Minibinder against an archaeal Roadblock/LC7 domain protein: mutations at the interface and their predicted effects

The residue to look at first is a methionine on a helix of the target, the Roadblock/LC7 domain-containing protein from Thermoplasmatales archaeon. Its long, flexible, greasy side chain lies among other hydrophobic residues, and the starting binder reaches it from two different helices and from its tail. The labels used here, for structures and outcomes alike, come from computed predictions of the interface and not from measured affinities, so whether any of these designs really binds is unknown.

Target sequence: MKSMTKNYKEILRELEMEKGVEGVFIVSRDGLPVYTNIENFHVEVFSAMVATILSSAEIAIDEIKGGVPKFVVIEGKNRKIVVGGAGPDYLIAVVTSPDVEFLDLMQKIGKELGKND

Starting binder sequence: SKVEKENKELIKELKELKKQFEKDLASDKLSDSDVASNARGINKLQRKFLSIEIEEKYKKEILDLIVENLKVLKKSAIKLFGKDSIIVIFLFPQ

In silico complex, binder last:
Amino acid sequence: MKSMTKNYKEILRELEMEKGVEGVFIVSRDGLPVYTNIENFHVEVFSAMVATILSSAEIAIDEIKGGVPKFVVIEGKNRKIVVGGAGPDYLIAVVTSPDVEFLDLMQKIGKELGKND
Amino acid sequence: SKVEKENKELIKELKELKKQFEKDLASDKLSDSDVASNARGINKLQRKFLSIEIEEKYKKEILDLIVENLKVLKKSAIKLFGKDSIIVIFLFPQ
Repeated sequence: MKSMTKNYKEILRELEMEKGVEGVFIVSRDGLPVYTNIENFHVEVFSAMVATILSSAEIAIDEIKGGVPKFVVIEGKNRKIVVGGAGPDYLIAVVTSPDVEFLDLMQKIGKELGKND
Repeated sequence: SKVEKENKELIKELKELKKQFEKDLASDKLSDSDVASNARGINKLQRKFLSIEIEEKYKKEILDLIVENLKVLKKSAIKLFGKDSIIVIFLFPQ
């Protein structure tokens, strides 16, 4: 497996320390967990599910000729999950409270991960 | 044609996947691993759908099969985790 670049570590640390961010996940496009800062969690199921959700969103937006989705937002009563592609090989999922402003950091991480292609 | 063969193979794979999902859903031994594997199986075939040319005459059948698989996956997640679990509430809104 190709190793993660070191450039993302500082950005990940910053994202993980943002108020209201409860978990950060890096997942392969095949739905296998690569990294998370959360313990005692169903990480394999979560990772597989968010990958499936992203590919479903890609199909849906393709049907309306909307291009490639920038992010998929899943907003629940008390939390949200934001899922975005991170180059051709990875995706990033973040679990937050509803009011967290973190999209710039996610885009920066995705950009840094894509550079190793 | 090559495109027609690929579209028919995708349909076959989706039907086989649905059969496996329904078997897992019915099992007394449904596990986290089964649900994760099934989710990755749908993801793989959805990515294949995005990567190949889809002829209009097969498109509806393929999309219907994808939806059917997602519905069985939802039922499996509900059976294993409960309808009020974080995984079900956030990933399969009711």

That methionine is M49 of the target. Around it on the same helix are V45, F46, V50 and I53, with strand residues I74 and I81 close by. Further along, the surface turns polar and acidic: T52, S55 and S56, then E58, I59, D62 and E63. Near the other end are E44, a loop with R29, D30, G31 and L32, and the pair F41 and H42. The binder is a 94-residue helical protein. Its helix 2 runs along the target helix with a mix of polar and hydrophobic side chains, while helices 3 and 4 supply mostly hydrophobic ones. Each candidate below was compared with the best design so far, which I'll call the template.

The first candidate carried three mutations: L to F at position 70 (helix 3), K to P at position 83 (a loop) and L to F at position 91 (helix 4). Against the starting design, predicted binding improved by a large margin, so all three were carried forward into the template. L70 had only grazed the target's T52 and S56, whereas F70 sat firmly against T52. L91 had covered M49 and I53; F91 covered those two plus F46, V50 and I74. Its neighbour F90 also picked up I74. Position 83 had no steady contact before or after. A likely reason for the gain is that the larger aromatic rings buried more hydrophobic surface, though the three changes were never separated.

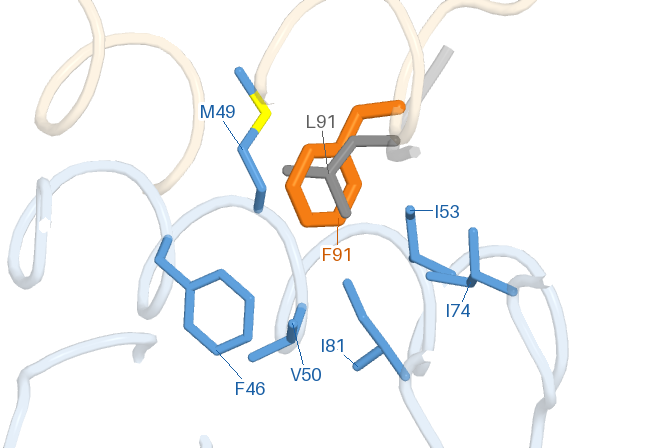
Close-up of L91F, with the old side chain in gray, the new one in orange and the target's F46, M49, V50, I53, I74 and I81 in blue. Each close-up shows one of several predicted models, with close polar atoms joined by dashes; some don't hold up in repeat predictions, and the text doesn't count them.

Next came F to I at position 90 and F to W at position 91, neighbours on helix 4. Following this pair, the modelled complex showed severely impaired binding, and the template stayed as it was. F90 had rested on the target's I74, G76, R79 and I81, but I90 kept only I81. W91 held on to F46, M49, V50 and I53, and exchanged I74 for I81. The binder's R40 also lost D30. Isoleucine is smaller than phenylalanine and has no ring, which probably explains the thinner coverage at position 90, but the tryptophan may have cost something too.

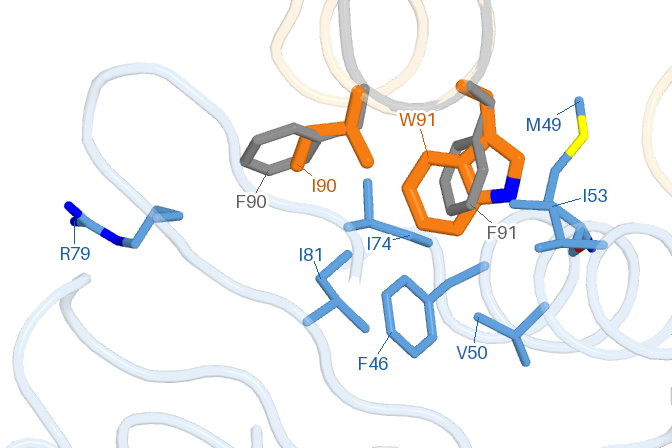
Close-up of F91W and F90I beside the target's F46, M49, V50, I53, I74, R79 and I81.

Another candidate combined L to K at position 50 (helix 2), K to R at position 59 (helix 3) and F to L at position 91. On this binder the trio was predicted to hold the target far more loosely, and it was dropped. K50 gained a salt bridge with the target's E58 and stayed against I59, and R59 kept the salt bridge that K59 had made with E63. L91, however, retreated to M49 and I53, losing F46, V50 and I74. My inference is that the new charge pairing did not make up for the lost hydrophobic contact.

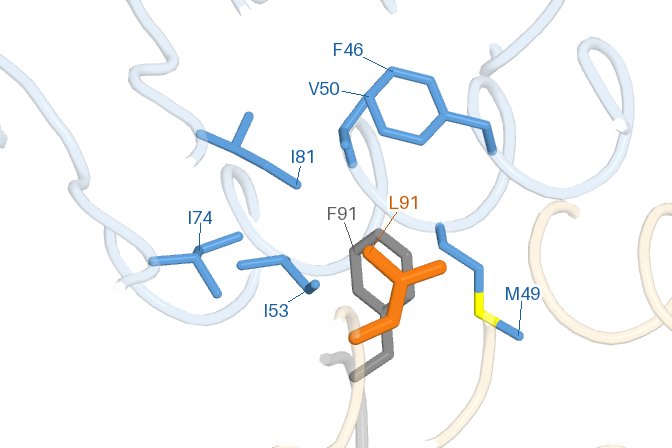
Close-up of F91L with the target's F46, M49, V50, I53, I74 and I81.

The L50K and F91L mutations then appeared again, this time with Q to L at position 46 on helix 2. The three together left the binder's predicted hold on the target much looser than the template's, so none was kept. Q46 had been a busy polar residue: its side chain hydrogen-bonded to the backbone of the target's T52 and also to S55 and S56, while lying against I59. L46 kept contact with S55 and I59 but made no hydrogen bonds, as expected of a side chain with no polar group. K50 again paired with E58, and L91 was left with M49 alone.

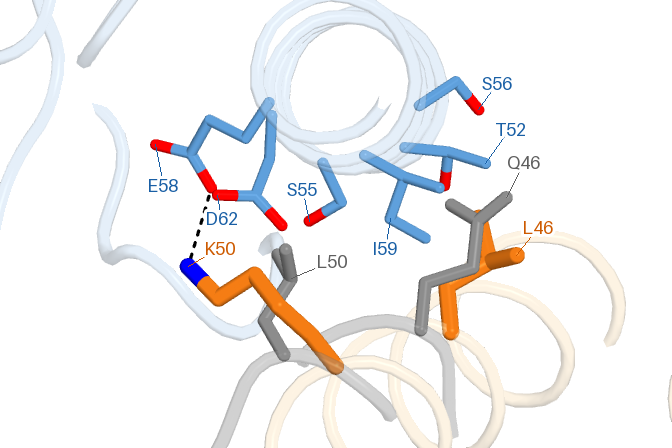
Close-up of Q46L and L50K near the target's T52, S55, S56, E58, I59 and D62.

With D to L at position 32, A to L at position 36 and R to I at position 40, all on helix 2, predicted binding deteriorated badly relative to the template, which was retained. In the template, D32 hydrogen-bonded to the target's H42, A36 nestled against E44 and V45, and R40 covered D30, G31, L32 and A48 while forming a salt bridge with E44. The mutant's placement on the target was too uncertain to read any new contacts. One plausible reason is the loss of charge: neither leucine nor isoleucine can replace the polar partners that D32 and R40 provided.

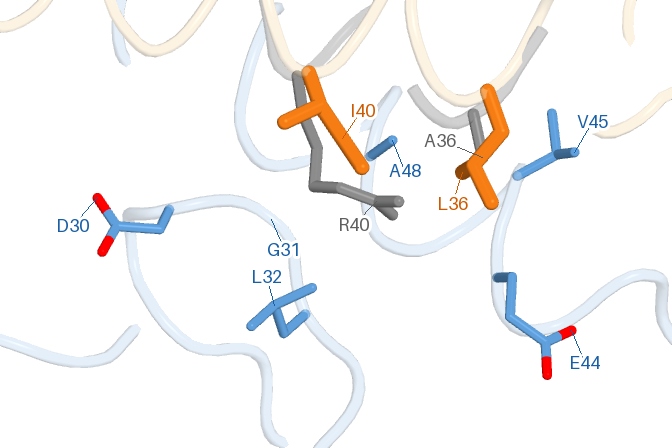
Close-up of R40I and A36L with the target's D30, G31, L32, E44, V45 and A48.

Two mutations came next: Q to A at position 46 and F to V at position 91. Following them, the modelled complex showed much weaker binding, and the template did not change. What was at stake was the hydrogen-bonding of Q46 with T52, S55 and S56, and the broad contact of F91 with F46, M49, V50, I53 and I74. No dependable pose emerged, so the replacements' contacts can't be described. Both new side chains are smaller, and alanine has no polar group to offer, which probably left both spots underfilled.

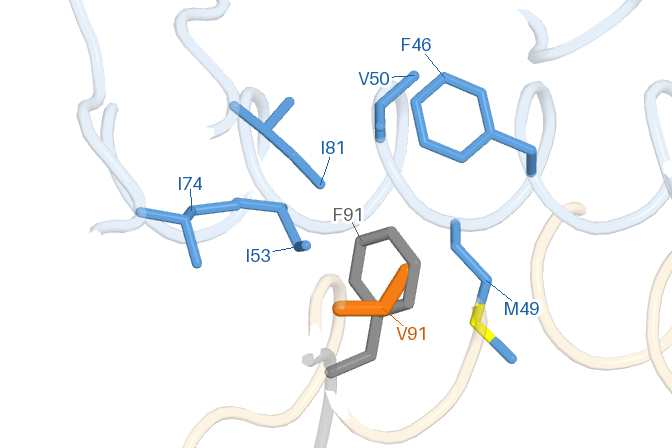
Close-up of F91V with the target's F46, M49, V50, I53, I74 and I81.

A further helix 2 set was D to S at position 32, A to L at position 39 and R to E at position 40. This version was predicted to bind the target far more loosely, and it was not carried forward. A39 had been a small residue against the target's A48, with its own backbone hydrogen-bonded to T52. R40 had been next to D30 and paired with E44. Again the model could not place the mutant reliably. Charge offers a simple inference: a glutamate at position 40 would face those two acidic residues, where an arginine had attracted them.

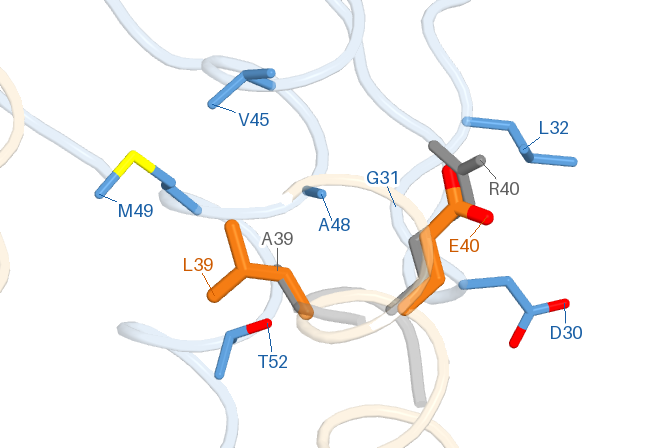
Close-up of R40E and A39L with the target's D30, G31, L32, V45, A48, M49 and T52.

F to Q at position 49 (helix 2) and I to A at position 87 (helix 4) left the predicted hold on the target much looser than before, so the template stood. Q49 still touched the target's I59, as F49 had. A87 made no steady contact, whereas I87 had leaned on V45. Unmutated F91 also lost I74. Alanine is probably too short to fill the space next to V45, and glutamine is a poorer hydrophobic partner for I59 than phenylalanine, but the pair can't be split.

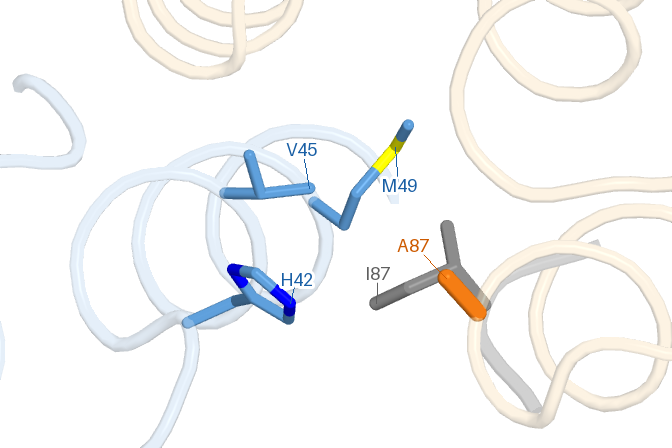
Close-up of I87A beside the target's H42, V45 and M49.

Then F to L at position 91 returned with K to R at position 59 and A to K at position 26 on helix 1. Relative to the template, predicted binding deteriorated plainly, though not as drastically as in the candidate just before it, and the set was discarded. Position 26 had no steady contact either way. R59 bridged to both D62 and E63 of the target, one more acid than K59 reached. L91 kept only M49 and I53, and F90 lost I74. The likeliest reading is that the smaller, non-aromatic side chain at position 91 cost more than the extra salt bridge returned.

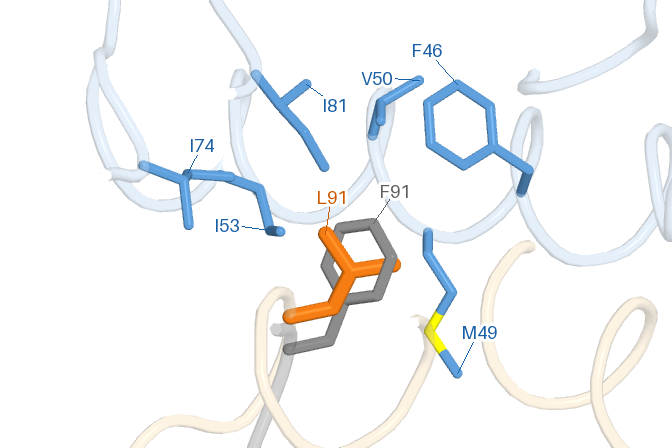
Close-up of F91L with the target's F46, M49, V50, I53, I74 and I81.

K to N at position 29 (a loop) and I to Y at position 86 (helix 4) came as a pair. Following them, the modelled complex showed improved binding, a plain gain, and both entered the template. The contacts don't explain it. Position 29 had no steady contact before or after, and I86 had only brushed the target's R79, while Y86 showed no steady contact at all in this model.

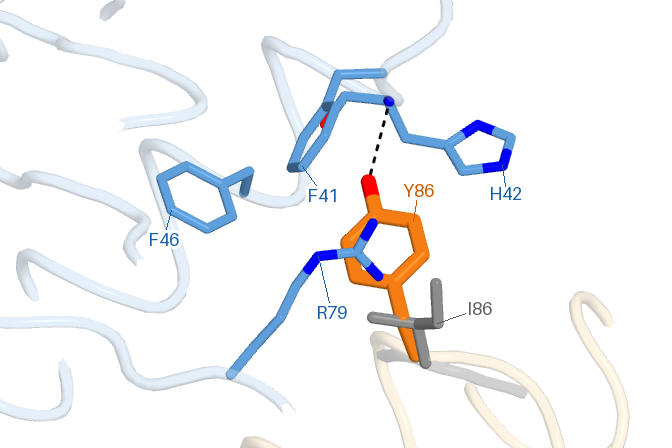
Close-up of I86Y near the target's F41, H42, F46 and R79.

The next candidate had R to T at position 47 (helix 2), Y to Q at position 86 and F to N at position 90. It was predicted to bind the target more loosely, a plain loss, and the template was kept. R47 had hydrogen-bonded to the backbone of the target's R29, but T47 merely grazed S55. N90 held I81 and gave up I74 and R79. Q86 touched nothing steadily, as Y86 had, and the binder's V35 gained V45. Asparagine is small and polar, so it was probably a poor substitute for phenylalanine against the isoleucines, although losing R47 may have mattered as well.

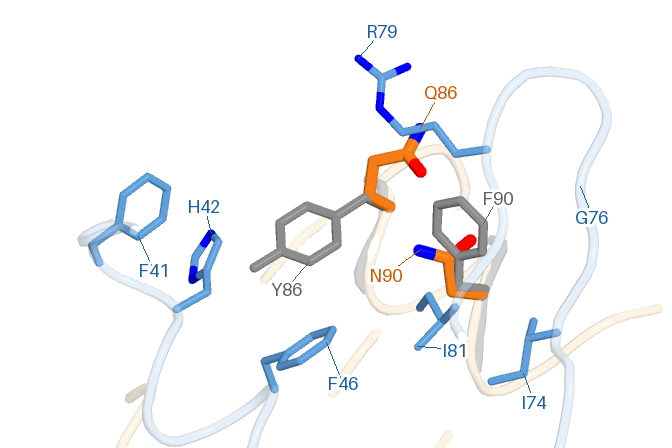
Close-up of F90N and Y86Q with the target's F41, H42, F46, I74, G76, R79 and I81.

K to R at position 59, Y to I at position 86 and I to F at position 87 left the predicted hold on the target about as it was, so the template was not replaced. R59 kept the salt bridge with E63. I86 settled against F41, and F87 reached H42 and F46 as well as V45. Binder residue D32 also came up against H42. More contacts did not mean a better prediction here, and nothing in the model shows why.

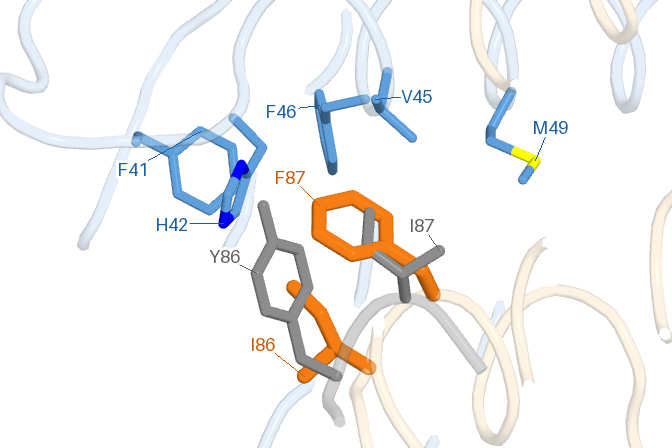
Close-up of I87F and Y86I with the target's F41, H42, V45, F46 and M49.

With A to I at position 39, F to Y at position 49 and L to T at position 73 (helix 3), predicted binding deteriorated heavily relative to the template, which stayed in place. I39 kept its backbone hydrogen bond to T52 and added side-chain contact with M49 and T52. Y49 still met I59. T73 lost the contact that L73 had made with M49. Elsewhere R47 gained a salt bridge with D30, while R40 let go of D30 and Q46 of S55. Threonine's smaller, more polar side chain is a likely contributor, but the bulkier residue at position 39 could be another.

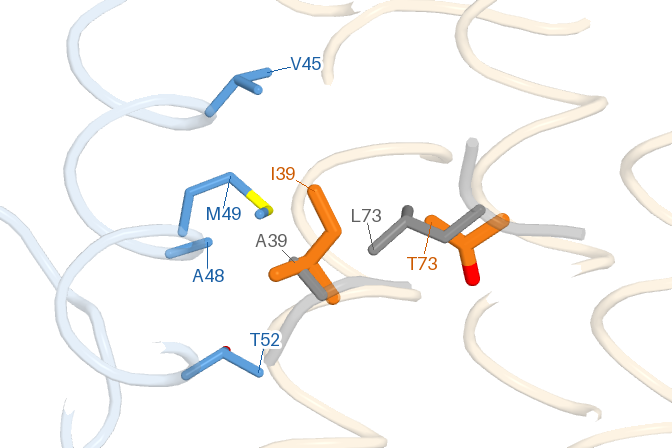
Close-up of A39I and L73T with the target's V45, A48, M49 and T52.

R to A at position 40 and Q to H at position 46 followed. The modelled complex then showed severely impaired binding, and neither mutation was adopted. R40 had covered D30, G31, L32 and A48; A40 only skimmed D30, A48 and T52. H46 kept a hydrogen bond to S55 and its contact with S55, S56 and I59, but lost the hydrogen bonds to S56 and the T52 backbone. F70 also came away from T52. Alanine lacks both the length and the charge of arginine, which probably accounts for part of the loss.

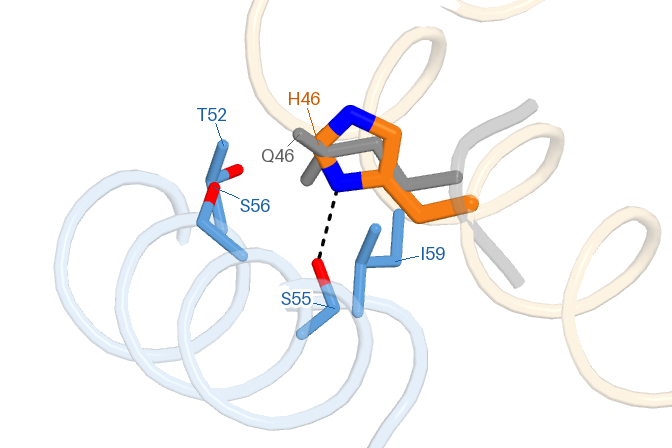
Close-up of Q46H beside the target's T52, S55, S56 and I59.

I to L at position 42 (helix 2) was tried with K to R at position 59 and F to L at position 91. This candidate was predicted to bind the target more loosely, a plain drop, and it was set aside. L42 met T52 just as I42 had, and R59 bridged to D62 and E63. L91 kept F46, M49 and I53 but lost V50 and I74. F90 also lost I74, and Q46 lost its contact with S55 and S56. Since K59R had been part of an even result earlier, the reduced hydrophobic coverage at position 91 looks the more likely cause.

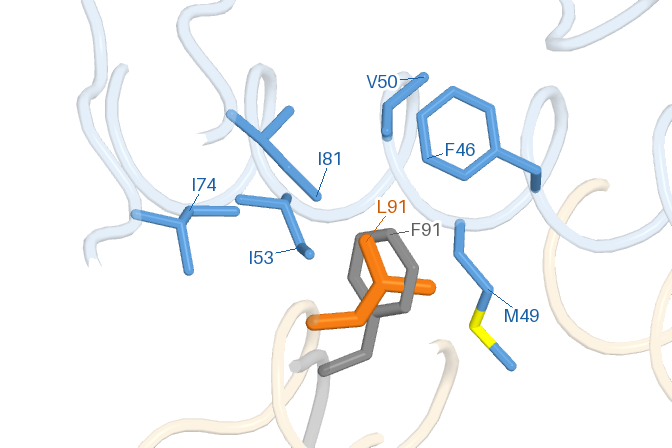
Close-up of F91L with the target's F46, M49, V50, I53, I74 and I81.

P to K at position 83, Y to I at position 86 and F to L at position 91 left the predicted hold on the target much looser than the template's, and all three were dropped. Position 83 made no steady contact with either residue. I86 only brushed R79. L91 was back to M49 and I53, and F90 lost I74. The smaller side chain at position 91 again fits the loss, though the return of lysine at position 83 may have contributed in a way the contacts don't reveal.

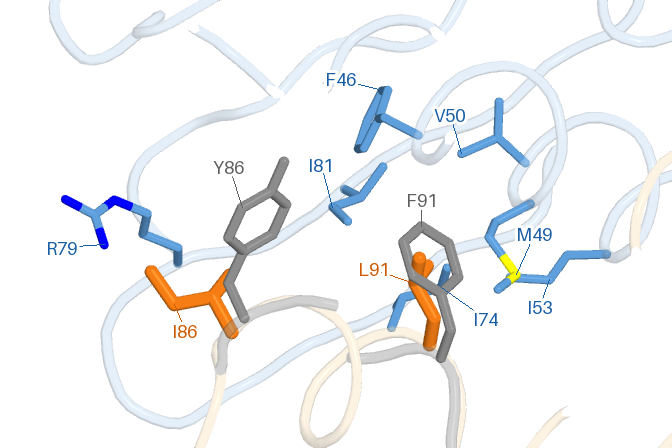
Close-up of F91L and Y86I with the target's F46, M49, V50, I53, I74, R79 and I81.

The next set was F to I at position 21 (helix 1), V to I at position 35 (helix 2) and V to A at position 67 (helix 3). Relative to the template, predicted binding improved plainly, and all three were carried forward. Positions 21 and 67 had no steady contact before or after. V35 had grazed V45 and M49, and I35 grazed only V45. L73 even lost its contact with M49. Nothing in the contacts accounts for the gain.

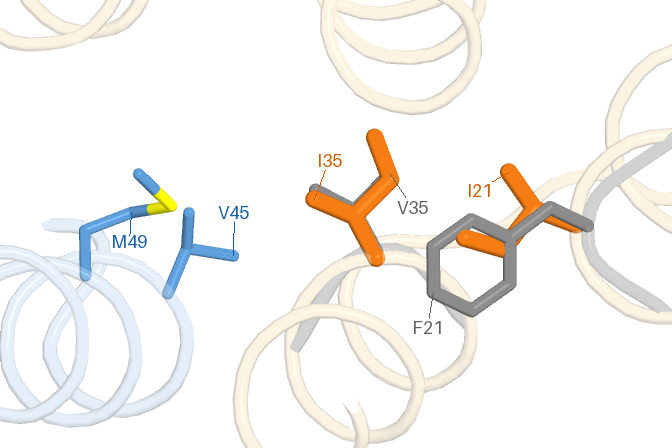
Close-up of V35I and F21I near the target's V45 and M49.

That design is the overall best, predicted to be far better than the start. It combines F21I, K29N, V35I, V67A, L70F, K83P, I86Y and L91F.

Final binder sequence: SKVEKENKELIKELKELKKQIEKDLASDNLSDSDIASNARGINKLQRKFLSIEIEEKYKKEILDLIAENFKVLKKSAIKLFGPDSYIVIFFFPQ

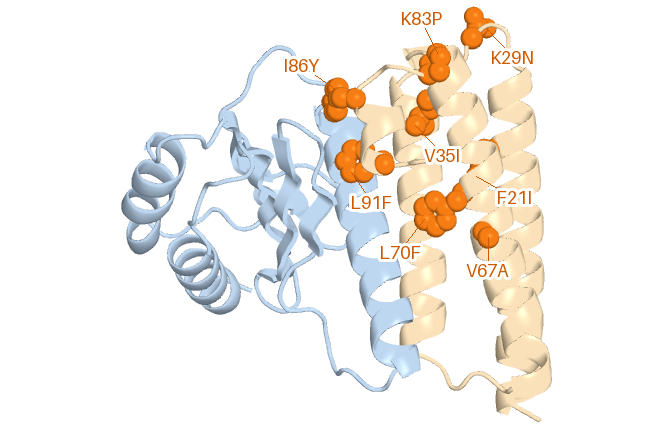
The whole final complex, with the target in pale blue, the binder in pale orange and the side chains that differ from the start shown as orange spheres.

So what does this target want from a binder? The predictions favor a broad aromatic side chain at position 91, over F46, M49, V50, I53 and I74, and phenylalanine in particular. Leucine, valine and tryptophan there all came with losses, though always alongside other mutations. Phenylalanine at position 90 is favored for the same strand side of the site, where isoleucine and asparagine covered less. Next to V45, position 87 seems to need a hydrophobic residue with some size: isoleucine served, phenylalanine was part of an even result, and alanine was part of a loss.

On helix 2, the predictions favor keeping Q46 for its hydrogen bonds to T52, S55 and S56, and R40 for its reach over the loop and its positive charge near D30 and E44. Every replacement tried at either position came with a large predicted loss. At position 59 a positive charge facing E63 seems to be what counts, and arginine looked tolerable in place of lysine. L50 is better left hydrophobic, since both candidates with lysine there fared badly despite its pairing with E58, though each carried other mutations. Small residues at positions 36 and 39 look safer than bulky ones, again without a clean test.

The things to avoid are trimming the aromatic residues, putting negative charge at position 40, and trading hydrophobic cover for one more salt bridge. Contact lists also have limits: two of the predicted gains came from mutations that barely met the target, and the final model does without the L73 contact to M49. Single mutations would be the way to settle which changes matter.